# A minibinder against an Agrococcus MarR-family transcriptional regulator

Target sequence: MDFIVDPLIGRPETDVVQALTRLRTAESHMMRRRQAMQGLGESDGAALRLIVERYEDEPVTPTDVATHLGLTTSAVTSLVDRLVKAGLIETLPHPTDRRRKVIMPTDAALAVDPLEAHVQELVEELSTRSRLLVVGFLDRVAMAIEREAR

Starting binder, 91 residues: PDYSYYMDELERYRRFFTEEEYAFLREVIDALEAAGDMGHPALQYYLFLLMYIAYQMSQFGDPALQRASRARIRRLLERLRRHFPAWRRRQ

The site on the target combines an acidic stretch (Glu56, Asp57 and Glu58, flanked by Tyr55 and Pro59) with a largely nonpolar patch (Leu92, Pro95, Val102 and Met104) and the nearby acids Glu90 and Asp107. The binder meets it mainly with helices 3 and 4.

All structures and binding effects here are computed, not measured. Each trial makes one replacement in the baseline, the best design so far, and is compared with it.

## The helix 3 tyrosines

Problem: Binder Tyr45 hydrogen-bonds to the backbone of target Tyr55 and Glu58 and rests against Glu58 and Pro59. Does Tyr45 to Arg hurt binding?

Solution: Yes, it hurts predicted binding, and the baseline stays. The variant has no reliable placement on the target. A flexible, charged chain probably cannot reproduce the ring's fit, even beside acidic residues.

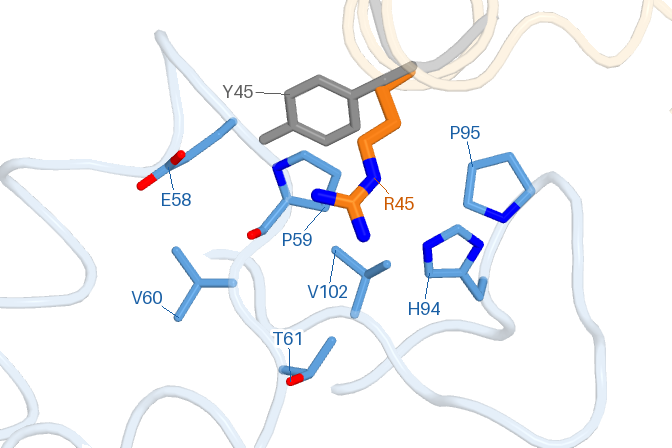
Tyr45 to Arg, overlaid on the baseline pose, with the old side chain gray, the new one orange and target residues, including Glu58 and Pro59, blue. The close-ups each come from a single predicted structure, whose polar contacts are dashed; some don't hold up in repeat predictions, and the text doesn't count them.

Problem: Tyr45 to Lys replaces the same binder ring, with its backbone hydrogen bonds and packing. How would you describe the impact on binding?

Solution: Negative, by prediction, so Tyr45 remains. No dependable complex emerges. Lysine can donate hydrogen bonds, but it lacks the flat face that seems to suit target Pro59.

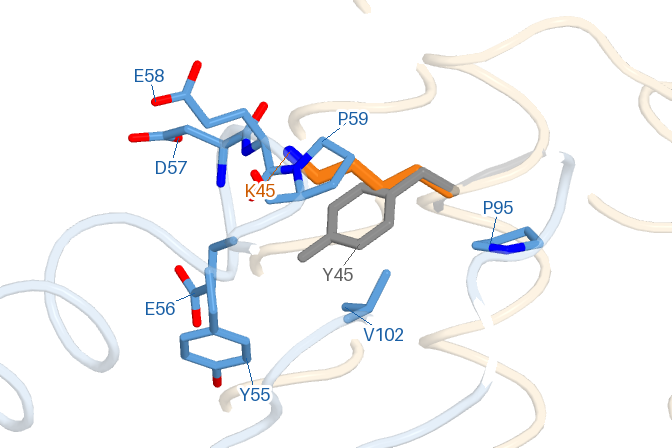
Tyr45 to Lys, overlaid on the baseline pose, near target Tyr55, Glu58 and Pro59.

Problem: Binder Tyr52 hydrogen-bonds to target Glu90 and lies against Leu92 and Met104. Will the target be bound less tightly after Tyr52 to Glu?

Solution: Yes, less tightly in the prediction, and the replacement is dropped. The new contacts are uncertain, but glutamate would plausibly repel target Glu90 and cover the nonpolar patch poorly.

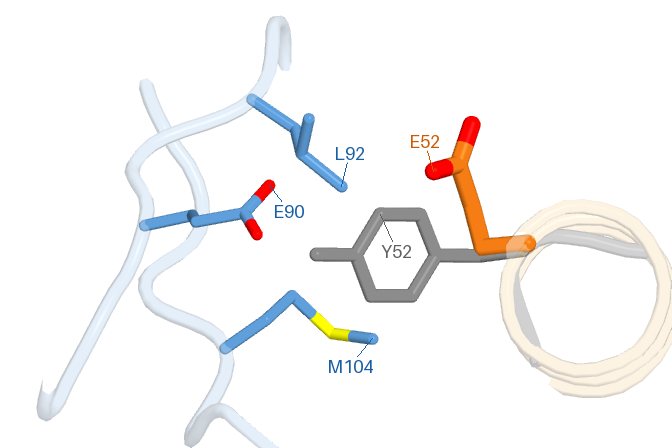
Tyr52 to Glu, overlaid on the baseline pose, with target Glu90, Leu92 and Met104.

## Helix 4 and the target's acids

Problem: Binder Arg72 forms a salt bridge with target Asp107 and touches Leu110. Is Arg72 to Gly expected to enhance or reduce affinity?

Solution: It is expected to reduce it, so Arg72 stays. The binder cannot be placed with confidence. Glycine removes the whole side chain and tends to loosen helices, and either effect could contribute.

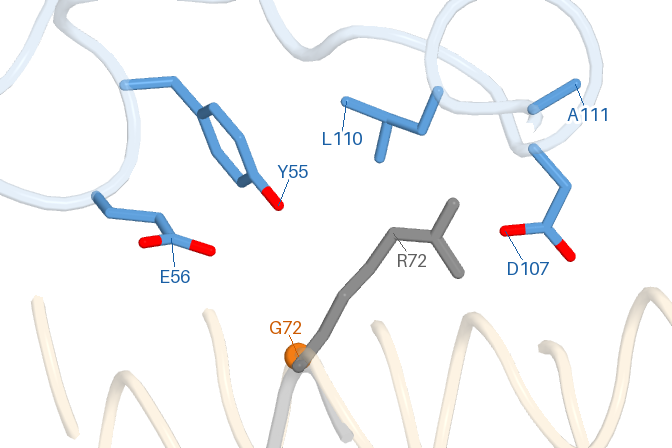
Arg72 to Gly, overlaid on the baseline pose, with target Asp107 and Leu110.

Problem: Binder Arg79 makes a salt bridge with target Asp57. Does Arg79 to Lys hurt binding?

Solution: No, it is predicted to help, and Lys79 enters the baseline. The salt bridge survives. Elsewhere, binder Tyr45 and Phe48 gain contact with target Met104, and binder Leu49 with target Glu56, while binder Arg72 leaves target Leu110. The shorter side chain may let the helices settle more snugly while preserving the charge pair.

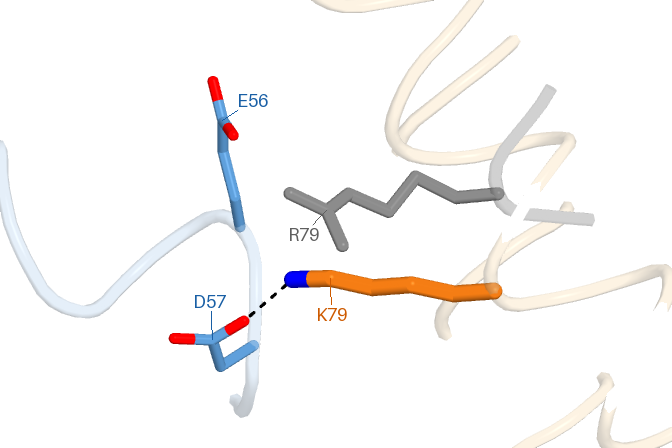
Arg79 to Lys, with target Glu56 and Asp57.

Problem: Binder Arg75 pairs with target Glu56 in a salt bridge. What impact does Arg75 to Tyr have on binding?

Solution: A strongly negative one, as computed, and Arg75 is retained. No trustworthy bound arrangement appears. A neutral ring cannot replace the charge pair, which suggests that this salt bridge matters.

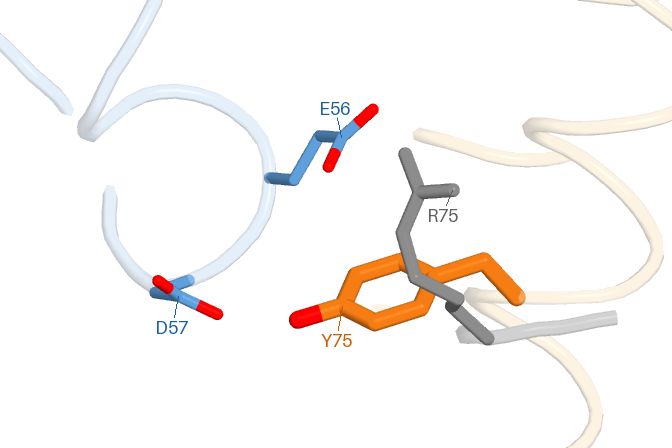
Arg75 to Tyr, with target Glu56 and Asp57.

## Along the aromatic face of helix 3

Problem: Binder Phe48 covers target Leu92, Pro95, Val102 and Met104. Will the target be held less tightly after Phe48 to Val?

Solution: Yes, the modelled hold is weaker, and the baseline stands. Valine only grazes target Leu92. Binder Tyr45 also loses target Met104, binder Leu49 loses target Glu56, and binder Tyr52 loses its hydrogen bond to target Glu90. Valine is nonpolar but apparently too short to span the patch.

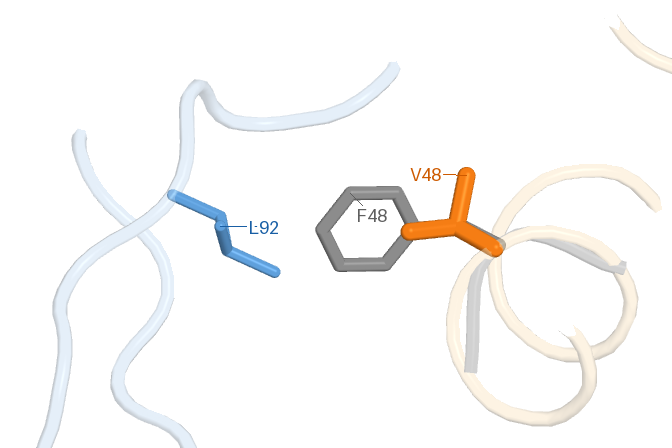
Phe48 to Val, with the baseline binder overlaid on the new pose, beside target Leu92.

Problem: Binder Tyr45 now touches target Glu58, Pro59 and Met104 while hydrogen-bonding to the backbone of Tyr55 and Glu58. Should Tyr45 to Phe raise or lower affinity?

Solution: It is expected to lower it greatly and is not kept. The binder's position becomes uncertain. Because only the hydroxyl is removed, its hydrogen bonding is probably central to what Tyr45 contributes.

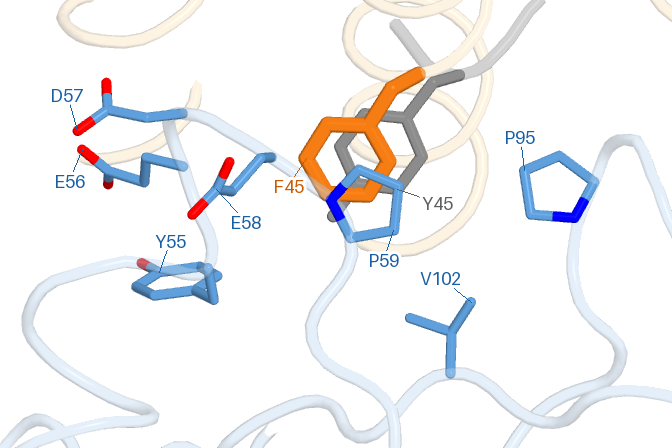
Tyr45 to Phe, with target Tyr55, Glu58 and Pro59.

Problem: Binder Tyr52 hydrogen-bonds to target Glu90 and presses against that residue, Leu92 and Met104. Does Tyr52 to Met harm binding?

Solution: Yes, predicted binding suffers badly, so Tyr52 stays. There is no reliable complex to inspect. Methionine offers neither a ring nor a hydrogen-bond donor, so nonpolar bulk alone seems insufficient.

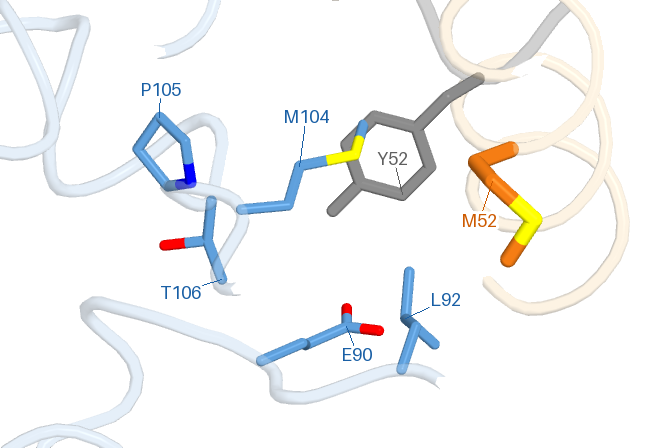
Tyr52 to Met, with target Glu90, Leu92 and Met104.

Problem: The binder's own Tyr55 makes no consistent contact with the target. How would you describe the effect of Tyr55 to Arg?

Solution: Positive for predicted binding, and Arg55 joins the baseline. It forms a salt bridge with target Glu90. Binder Tyr52 and Lys79 gain hydrogen bonds to the target backbone at Pro105 and Glu56, respectively, while binder Leu65 loses contact with target Asp107. The benefit plausibly comes from giving an idle position a charge that complements a nearby acid.

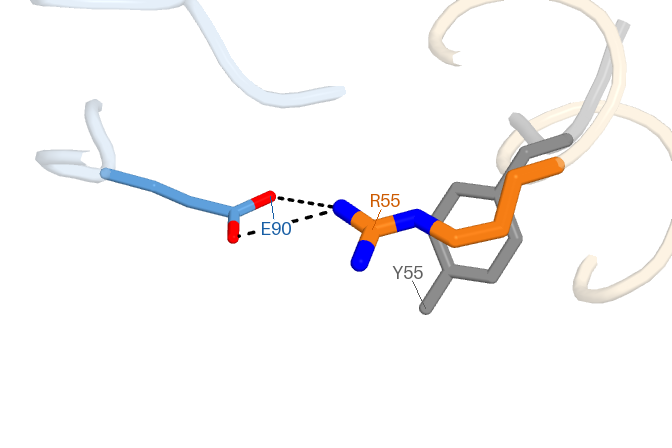
Binder Tyr55 to Arg, with target Glu90.

## Around target Glu56 and the nonpolar patch

Problem: In this baseline, binder Arg72 hydrogen-bonds to target Tyr55 and leans on Glu56. Will binding be looser after Arg72 to Glu?

Solution: Yes, it is computed to be looser, and Arg72 remains. Glutamate still hydrogen-bonds to target Tyr55 and touches both it and Glu56, but brings a negative charge close to the latter. Repulsion is the likely cost. Together with the glycine result, this suggests a preference for a long, positive side chain.

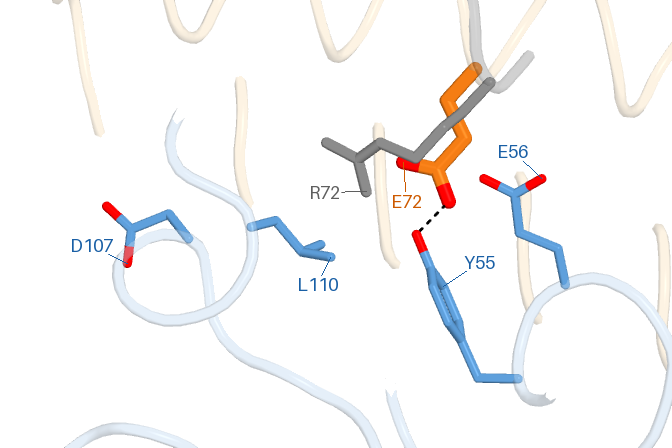
Arg72 to Glu, with target Tyr55, Glu56, Asp107 and Leu110.

Problem: Binder Phe48 now sits against target Leu92, Pro95 and Val102. Is Phe48 to Asn expected to enhance or reduce affinity?

Solution: It is expected to reduce it sharply, so Phe48 is kept. No convincing placement emerges. Like valine, asparagine is smaller than the ring, and its polar amide probably suits this oily surface poorly.

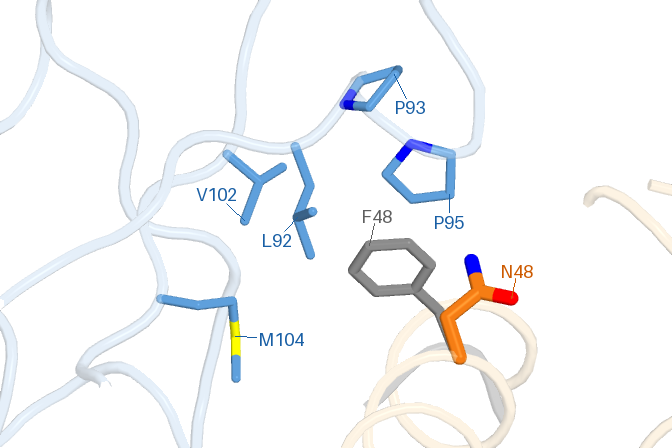
Phe48 to Asn, with target Leu92, Pro95, Val102 and Met104.

Problem: Binder Tyr45 hydrogen-bonds to the backbone of target Tyr55 and contacts Glu58, Pro59 and Met104. Does Tyr45 to Lys hurt a binder that now carries Arg55 and Lys79?

Solution: Yes, it severely hurts predicted binding, and the baseline is unchanged. The bound arrangement is again unresolved. The gains elsewhere apparently cannot compensate for losing this tyrosine.

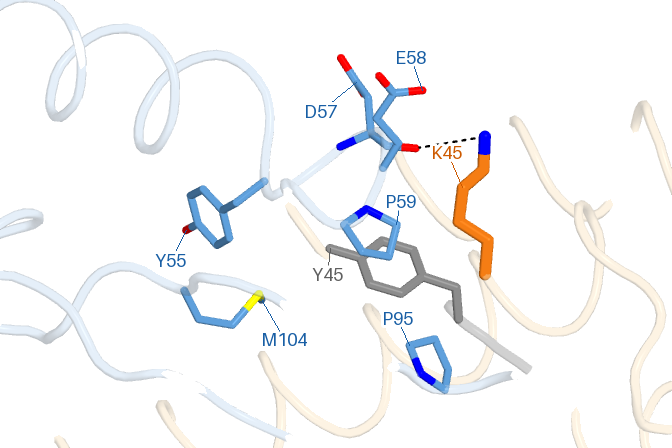
Tyr45 to Lys, with target Tyr55, Glu58, Pro59 and Met104.

Problem: Binder Tyr52 hydrogen-bonds to target Glu90 and the Pro105 backbone, and fits against Glu90, Leu92 and Met104. What is the impact of Tyr52 to Arg?

Solution: Strongly negative, by prediction, and it is set aside. Its contacts cannot be assigned reliably. Arginine could in principle pair with target Glu90, but, as with glutamate and methionine, losing the combination of ring and hydroxyl seems to dominate.

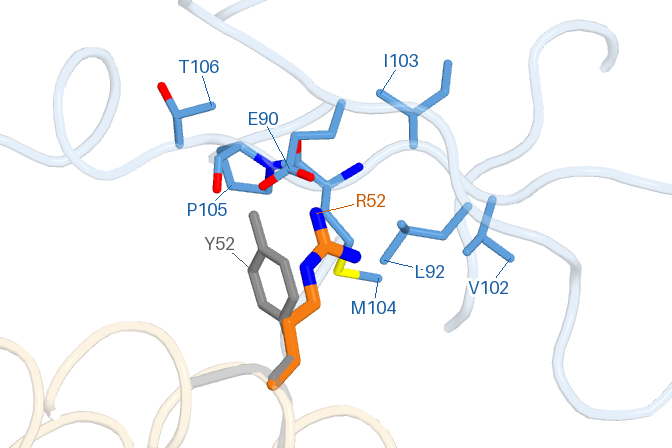
Tyr52 to Arg, overlaid on the baseline pose, with target Glu90, Leu92, Met104 and Pro105.

Problem: Binder Leu76 rests against target Glu56. Will the target be bound less tightly after Leu76 to Val?

Solution: No, more tightly in the prediction, and Val76 is carried forward. Valine only brushes target Glu56, which gains a salt bridge with binder Lys79. The smaller side chain may leave room for those charges to meet.

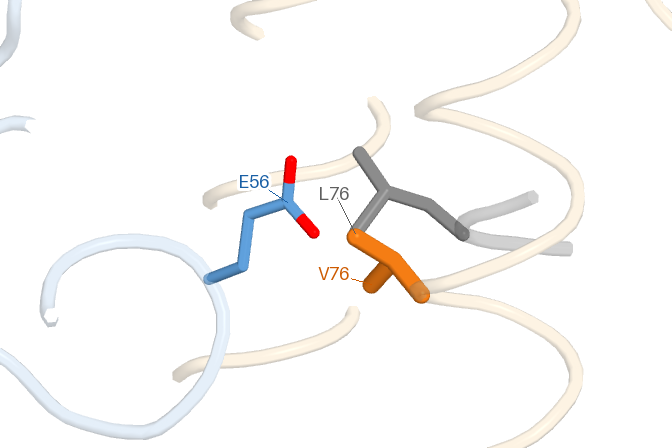
Leu76 to Val, with target Glu56.

Problem: Binder Tyr45 nestles among target Tyr55, Glu58, Pro59 and Met104, hydrogen-bonding to the backbone of the first. Should Tyr45 to Leu strengthen or weaken affinity?

Solution: It is expected to weaken it greatly, so Tyr45 stays. The variant has no well-defined position on the target. Leucine lacks both the flat ring and the hydroxyl, which probably work together here.

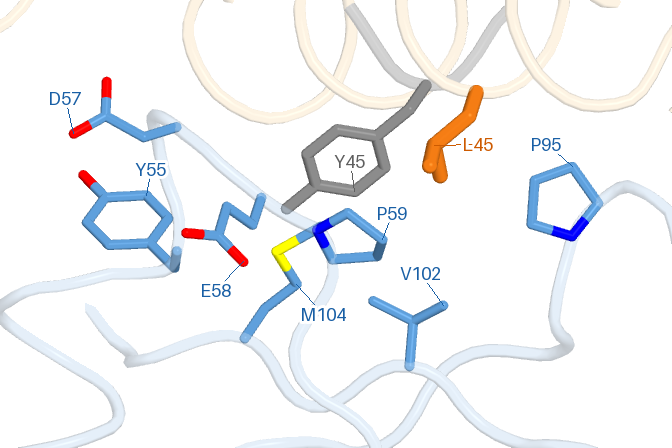
Tyr45 to Leu, with target Tyr55, Glu58, Pro59 and Met104.

## The whole interface

The best design combines Arg79 to Lys, Tyr55 to Arg and Leu76 to Val. Its predicted binding is far better than that of the starting design, and its interface is modelled with confidence.

Final binder: PDYSYYMDELERYRRFFTEEEYAFLREVIDALEAAGDMGHPALQYYLFLLMYIARQMSQFGDPALQRASRARIRRVLEKLRRHFPAWRRRQ

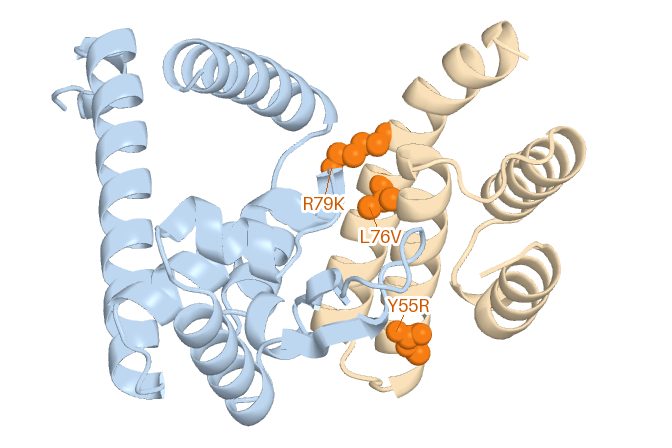
The final complex, with the target pale blue, the binder pale orange and the side chains that differ from the start as orange spheres.

On binder helix 3, the predictions favor three aromatic residues. Tyr45 supplies a ring against target Pro59 and a hydroxyl for the target backbone. Phe48 spans target Leu92, Pro95 and Val102. Tyr52 covers target Leu92 and Met104 while hydrogen-bonding to Glu90 and the Pro105 backbone. Arginine is favored over tyrosine at binder position 55, although its salt bridge to target Glu90 does not persist in the final model, leaving the reason less certain.

On binder helix 4, the predictions favor positive side chains: Arg72 beside target Tyr55 and Leu110, Arg75 paired with target Glu56, and Lys79 bridging target Glu56 and Asp57. A compact valine is preferred to leucine at neighbouring binder position 76.

The predictions argue against shrinking the three aromatic residues, exchanging the two tyrosines for charged side chains, or removing the hydroxyl of Tyr45. They also disfavor glycine or glutamate at binder position 72 and a neutral ring at 75. Positive charge appears most useful where it meets the target's acids and leaves the aromatic contacts intact.